Substitutions in a minibinder against MsrB

The target is peptide methionine sulfoxide reductase MsrB.

Target sequence: MQKVVKSNDEWRKALTPEQYEITRQKGTERPFSGKYYDWKEKGIYRCVGCGNPLFSSKTKYDSGSGWPSYYAPYSEESVSEASDNSHDMVRTEVMCQRCGAHLGHVFKDGPPPTGLRYCINSLALQFASANDKESG

Starting binder sequence: QNENEFLTYQKRVDKKDMKKESEKIWDFIEENLKPKEVFLDDPYDGKTRSFELYLVIAAKYEKKAKKLGFERV

This is the structural model for those sequences.
Amino acid sequence: MQKVVKSNDEWRKALTPEQYEITRQKGTERPFSGKYYDWKEKGIYRCVGCGNPLFSSKTKYDSGSGWPSYYAPYSEESVSEASDNSHDMVRTEVMCQRCGAHLGHVFKDGPPPTGLRYCINSLALQFASANDKESG
Amino acid sequence: QNENEFLTYQKRVDKKDMKKESEKIWDFIEENLKPKEVFLDDPYDGKTRSFELYLVIAAKYEKKAKKLGFERV
């Protein structure tokens, strides 16, 4: 898979300030404020920066947390993971595998079949509907 | 205790209260945010009717965190 590498200035021009804060500065959106935490449409969630497919609506579920939640990534090329041991907490950061955008974290408290909860910022995502007749 | 040291605070929040409680917590974060001081995390186990919320913040904010119902871990 070919990676996408841009300078900080290029990312600032390609993203809104809020998207940049989340994806390039590891920010977290306010819960219950994002576009996708209660989104129900069928389709694919892509990286807002590079378009890499990250999650399918098939794995999305309502965690009640206020952030979009998925029990699996779209494919083995979708995300990468890194340990985050700061502040005496063990967390696993989730990033876009193609461009390195910060997406959120993954936890082991999710539903079957995986037992995983990918807790993702809406601002890192761009939804593509399965029923979009004008995507081409 | 170094007042700039980041400490972890925990609060249990019932699922039904999550939106209301998260609004209060996030208002506090946005009102008091400085570089290096804040994130909120929310592990969910799927079985319970509550969340364990974690606030990692500089120790100088401990009094305010406790007013919001957090306890130091």
């Amino acid at each position: 898979m070919q990676k996408v590498v841009k300078s900080n200035d290029e990312w600032r021009k390609a993203l809104t300030p809020e998207q940049y804060e989340i994806t390039r500065q590891k920010g977290t959106e306010r819960p219950f404020s994002g576009k996708y935490y209660d989104w129900k449409e069928k389709g694919i969630y892509r990286c807002v920066g590079c378009g890499n497919p990250l999650f399918s609506s098939k794995t999305k579920y309502d965690s009640g947390s206020g952030w979009p939640s998925y029990y699996a990534p779209y494919s083995e090329e979708s995300v990468s993971e890194a340990s985050d041991n700061s502040h005496d907490m063990v967390r696993t950061e989730v990033m876009c595998q193609r461009c390195g955008a910060h997406l959120g974290h993954v936890f082991k408290d999710g539903p079957p079949p995986t037992g995983l909860r990918y807790c993702i910022n809406s601002l890192a995502l761009q939804f593509a509907s399965a029923n979009d007749k004008e995507s081409g | 205790q170094n007042e700039n040291e980041f400490l972890t605070y925990q609060k249990r929040v019932d699922k039904k209260d999550m939106k209301k409680e998260s609004e209060k917590i996030w208002d506090f974060i946005e009102e008091n945010l400085k570089p290096k001081e804040v994130f909120l995390d929310d592990p969910y186990d799927g079985k319970t009717r509550s969340f364990e919320l974690y606030l990692v913040i500089a120790a100088k904010y401990e009094k305010k965190a406790k007013k919001l119902g957090f306890e130091r871990v």

Every structure and every effect on binding described here comes from a prediction model and is at best a reasonable guess, not a measurement.

Design 1 makes K19P and F39Y. The binder's Lys19, in the first helix, rests against target Phe32, while its Phe39, in the second strand, has no lasting contact. The predicted verdict is a loss. The variant cannot be placed on the target with confidence. Proline may disturb the helix, but its effect cannot be separated from that of the tyrosine.

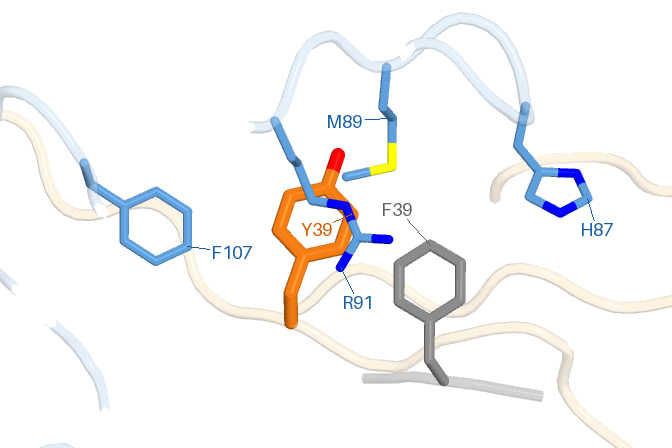
F39Y overlaid on the earlier pose near target His87, Met89, Arg91 and Phe107, with the old side chain gray, the new one orange and target residues blue. Each close-up shows one of several predicted models, with close polar atoms joined by dashes; only those that persist from model to model count as bonds in the text.

Design 2 returns to the starting binder and makes E23L in the first helix, where Glu23 only grazes target Arg30. With E23L in place, the binder is predicted to outbind the start, and this becomes the best design so far. Leu23 packs against Arg30, probably using the nonpolar stem of the arginine, which a charged glutamate covers poorly.

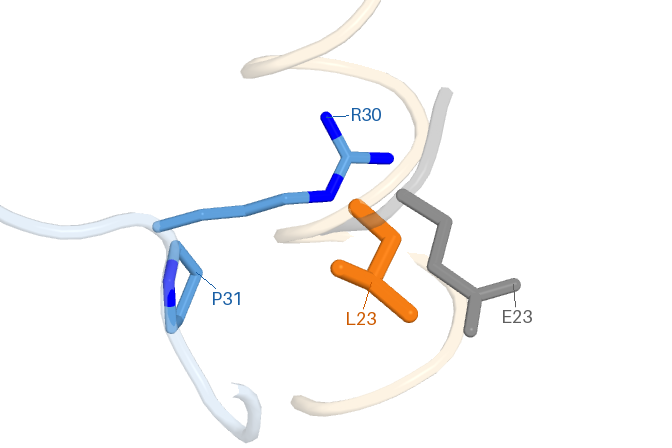
E23L beside target Arg30 and Pro31.

Design 3 adds D27E and F39E. The binder's Asp27, in the first helix, forms a salt bridge with target Arg30, and its Phe39 now lies against target Arg91. The predicted change in binding is a large decrease. No reliable pose emerges, although both glutamates could in principle pair with arginines. Matching charges is evidently not enough, and either substitution could be responsible.

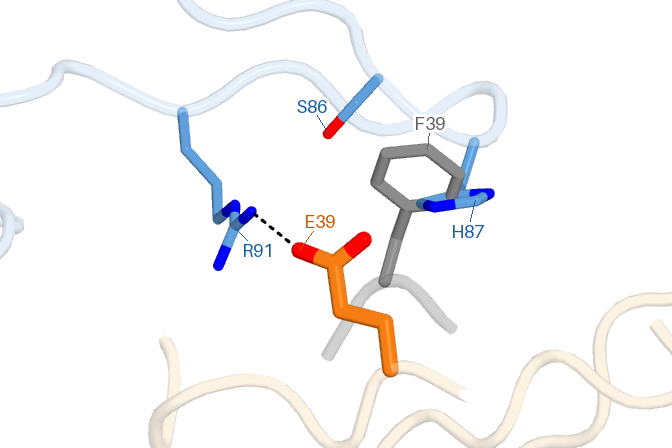
F39E near target Ser86, His87 and Arg91.

Design 4 tries D41H and V56S. The binder's Asp41, in the second strand, sits against target Met89 and Phe107, and its Val56, in the third, against target His87. According to the prediction, the pair makes the binder much worse at holding the target. Its placement becomes uncertain. Serine gives up valine's nonpolar surface and preference for strands, which may matter, but the histidine could equally be the cause.

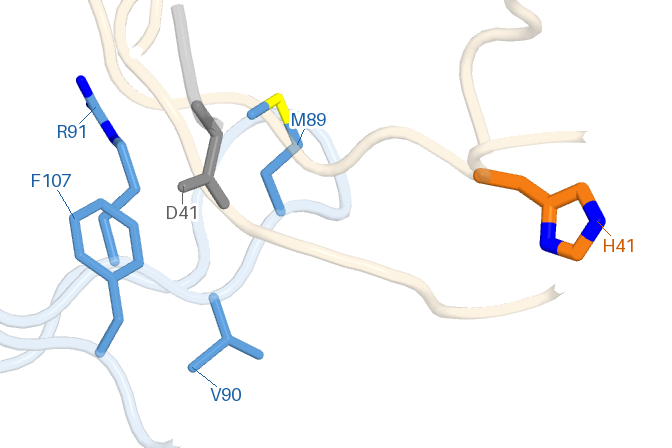
D41H overlaid on the earlier pose, with target Met89, Val90, Arg91 and Phe107.

Design 5 makes F39K alone, replacing the binder ring that leans on target Arg91. The computed verdict is a loss. There is no trustworthy pose to inspect, but a plausible reading is that ring packing disappears and a positive charge arrives beside the arginine, with nothing to compensate.

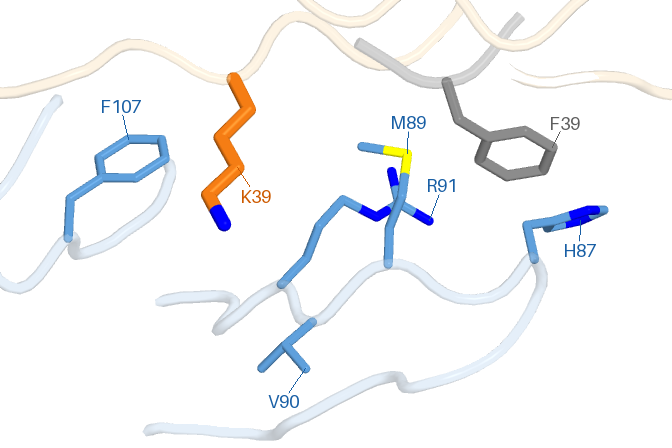
F39K overlaid on the earlier pose, with target His87, Met89, Val90, Arg91 and Phe107.

Design 6 combines D27W and F39Y, at the binder positions that pair with target Arg30 and pack against target Arg91, respectively. With these in place, the modelled binder falls far short of the best design so far. The prediction settles on no dependable arrangement. Tryptophan cannot keep the salt bridge and is far bulkier than aspartate, though the tyrosine may share the blame.

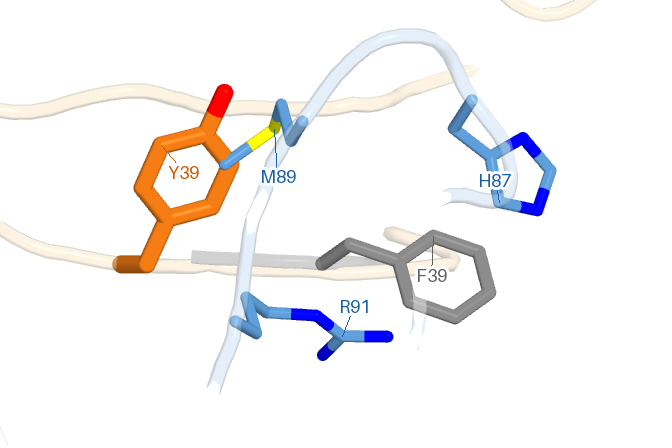
F39Y overlaid on the earlier pose, with target His87, Met89 and Arg91.

Design 7 makes K19L and E30Q in the first helix. The binder's Lys19 touches target Phe32, and its Glu30 forms another salt bridge with target Arg30. The expected change in binding is a steep drop. The position of the binder is again unresolved. Neutralizing Glu30 could weaken the hold on the arginine, but the leucine's part is unknown.

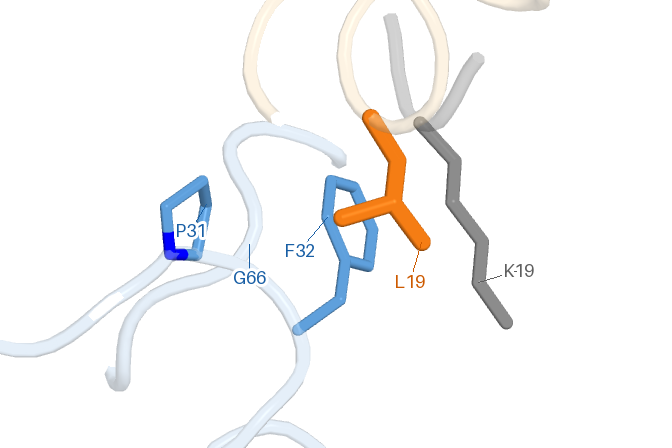
K19L overlaid on the earlier pose, with target Pro31, Phe32 and Gly66.

Design 8 makes only D41E, lengthening the binder side chain that meets target Met89 and Phe107. According to the prediction, D41E leaves the binder far less able to hold the target. No convincing pose is found. The charge is unchanged, so the longer reach may push the carboxylate into nonpolar surroundings that suit it badly.

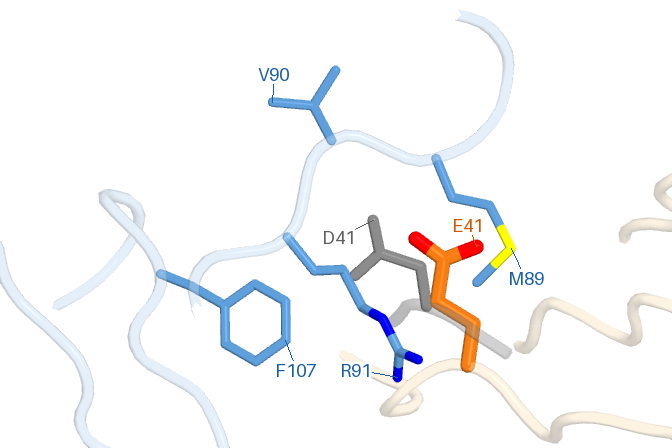
D41E near target Met89, Val90, Arg91 and Phe107.

Design 9 makes G46K in a binder loop, where Gly46 has no regular partner on the target. The predicted verdict is a gain, and G46K joins E23L in the best design so far. Lys46 just brushes target Pro112, while the binder's Leu23 loses its packing against target Arg30. These contacts do not explain the improvement.

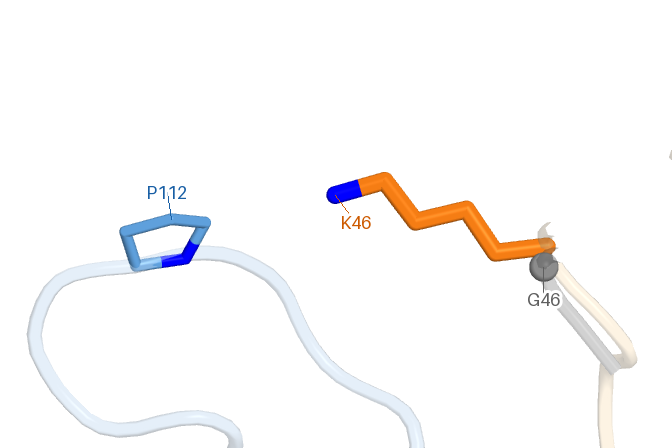
G46K beside target Pro112.

Design 10 makes F51Q in the third strand, where the binder's Phe51 lies over target Gly64 and Ser65. With F51Q in place, the binder is predicted to do much worse than the best design so far. Its pose is no longer well defined. Glycine and serine leave the target's backbone exposed, and a flat ring probably covers it better than a flexible, polar glutamine. The ring may also support the binder's own fold.

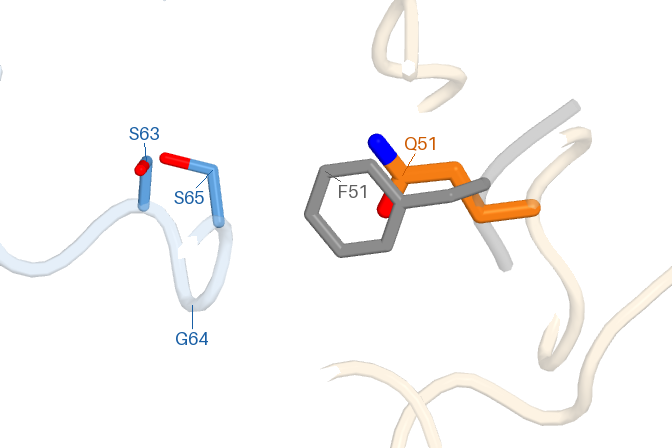
F51Q overlaid on the earlier pose, with target Ser63, Gly64 and Ser65.

Design 11 pairs F39K with D41Y. At this stage the binder's Phe39 packs against target His87, Met89 and Arg91, and its Asp41 only skims target Met89, Arg91 and Phe107. The predicted change in binding is an increase, and both substitutions are carried forward. Tyr41 packs against the residues that the aspartate skimmed, and the binder's Lys46 gains a hydrogen bond to the backbone of target Gly110. Lys39 sits near the like charge of Arg91. Since F39K alone is unfavorable in design 5, the likelier source of the gain is the tyrosine, whose broad ring suits methionine, phenylalanine and an arginine stem. D41Y is not tested alone, however.

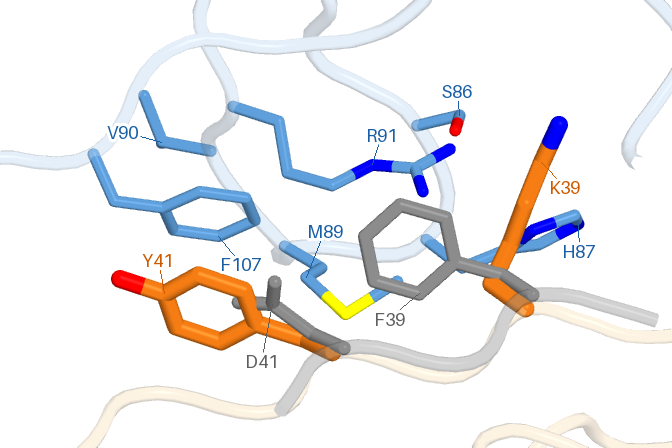
F39K and D41Y among target Ser86, His87, Met89, Val90, Arg91 and Phe107.

Design 12 makes Q10R and S22A. The binder's Gln10, in the first strand, has no consistent target contact, and its Ser22, in the first helix, lightly touches target Pro31 and Phe32. According to the prediction, the pair makes the binder worse at holding the target, so neither is kept. Ala22 packs against Pro31 and Phe32, and Arg10 finds no steady partner. The contacts give no reason for the loss.

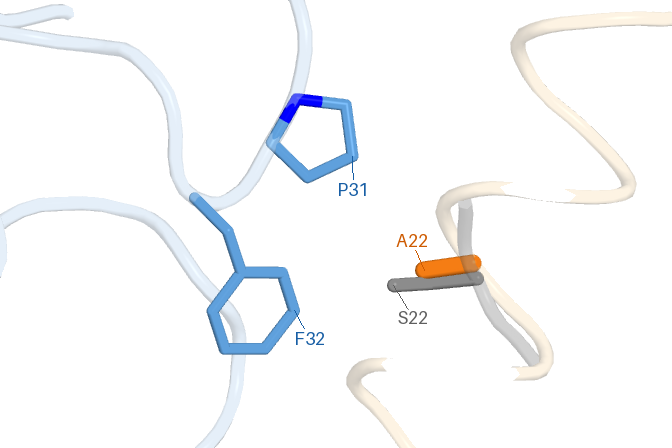
S22A beside target Pro31 and Phe32.

Design 13 makes D42V and P43L in the second strand. The binder's Asp42 holds target Arg117 through a salt bridge and a backbone hydrogen bond, and its Pro43 makes only glancing contact with target Asp109 and Arg117. The computed verdict is a gain, giving a new best design so far. Val42 gives up the salt bridge, keeps the backbone bond and packs against target Trp67, while Leu43 packs against target Phe107. The binder's Ser22 and Leu23 also settle against target Pro31. Nonpolar contact with the aromatic rings seems to outweigh the lost charge pair, though the credit cannot be divided between the substitutions.

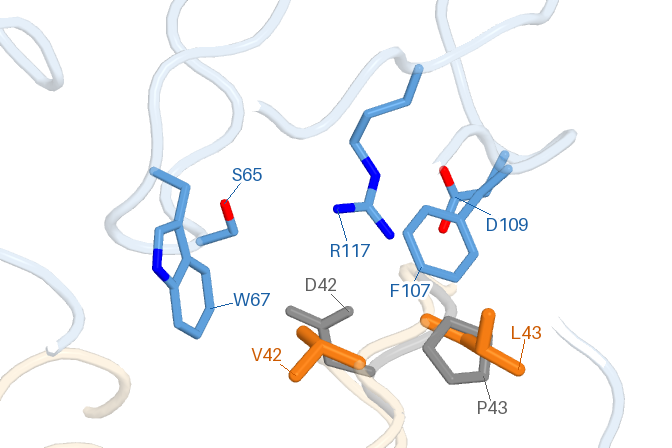
D42V and P43L with target Ser65, Trp67, Phe107, Asp109 and Arg117.

Design 14 makes F6P in the first strand, where the binder's Phe6 rests on target His87. With F6P in place, the binder is expected to roughly match the best design so far, and the substitution is not kept. Pro6 still packs against His87, although the binder's Val56 loses contact with it. This edge of the interface apparently does not require an aromatic ring.

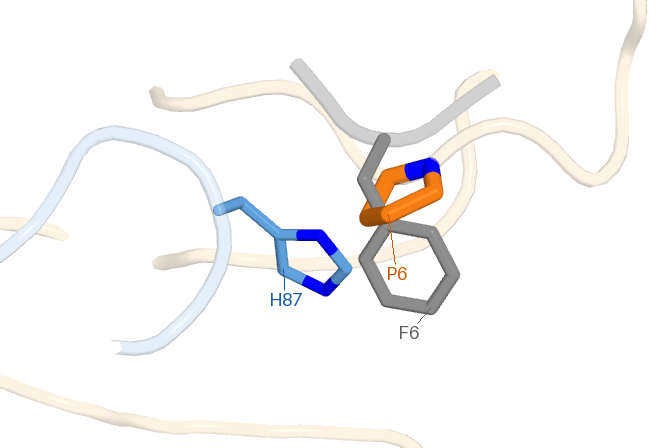
F6P beside target His87.

Design 15 makes T8I in the same strand, where the binder's Thr8 no longer has a stable contact with the target. The predicted change in binding is essentially none, so threonine stays. Ile8 packs against target Met89, a chemically sensible match that seems to add little.

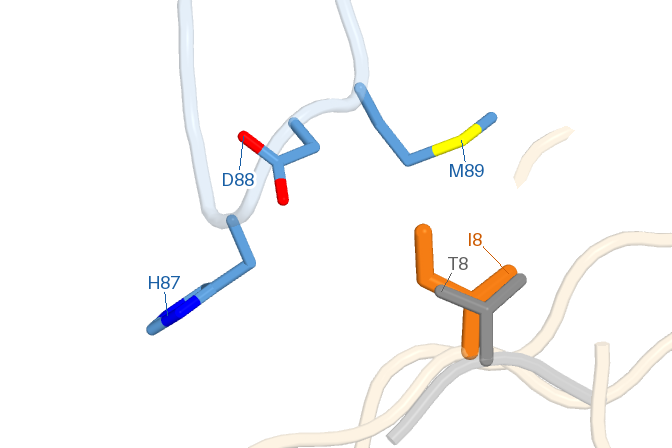
T8I near target His87, Asp88 and Met89.

Design 16 makes L33I, L40F and E52L. The binder's Leu33, in a loop, and Glu52, in the third strand, have no lasting target contacts, and its Leu40, in the second strand, grazes target Arg91. According to the prediction, the set makes the binder better at holding the target, and all three are kept. Phe40 packs against target Trp67, while Ile33 and Leu52 remain without steady partners. Elsewhere, the binder's Ser22 gains packing with target Phe32, and its Tyr41 sits against target Phe107. The binder's Trp26 and Lys39 lose contact with target Trp67 and Ser86, respectively, and its Glu30 loses the salt bridge to target Arg30. The new pairing of aromatic rings is a plausible source of the gain, but the other substitutions could help through the binder's fold.

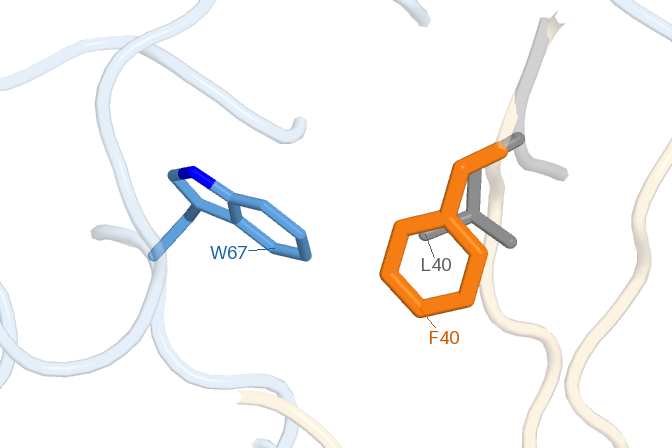
L40F beside target Trp67.

Design 16 is the best overall, carrying E23L, L33I, F39K, L40F, D41Y, D42V, P43L, G46K and E52L. It is predicted to bind far better than the start, with a confidently modelled interface.

Final binder sequence: QNENEFLTYQKRVDKKDMKKESLKIWDFIEENIKPKEVKFYVLYDKKTRSFLLYLVIAAKYEKKAKKLGFERV

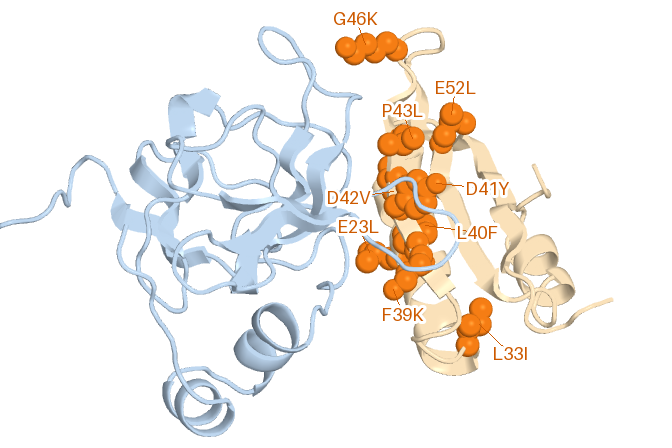
The whole final complex, with the target pale blue, the binder pale orange and side chains that differ from the start shown as orange spheres.

The predictions favor a binder that covers two regions of MsrB. On the target loop from Thr28 to Phe32, they favor a helix with a large aromatic at binder position 26, a nonpolar side chain at 23 against target Arg30 and Pro31, and an aspartate at 27 paired with Arg30. The binder's Met18, Lys19 and Ser22 cover target Phe32. Variants that change position 19 or 27 all fare worse, though always alongside another substitution.

Around target Trp67, Arg91 and Phe107, the predictions favor a strand with aromatics at binder positions 40 and 41 and aliphatic side chains at 42 and 43. Hydrogen bonds involving backbone atoms link the binder's Val42 to target Arg117, Tyr44 to target Asp109 and Lys46 to target Gly110. A ring at binder position 51, over target Gly64, is also preferred, whereas positions 6 and 8 tolerate the substitutions tried without benefit.

The clearest things to avoid, on these predictions, are glutamate at binder position 41, glutamine at 51, and lysine at 39 without an accompanying change such as Tyr41. Salt bridges are not all essential, since those from binder positions 30 and 42 disappear in designs with better predicted binding.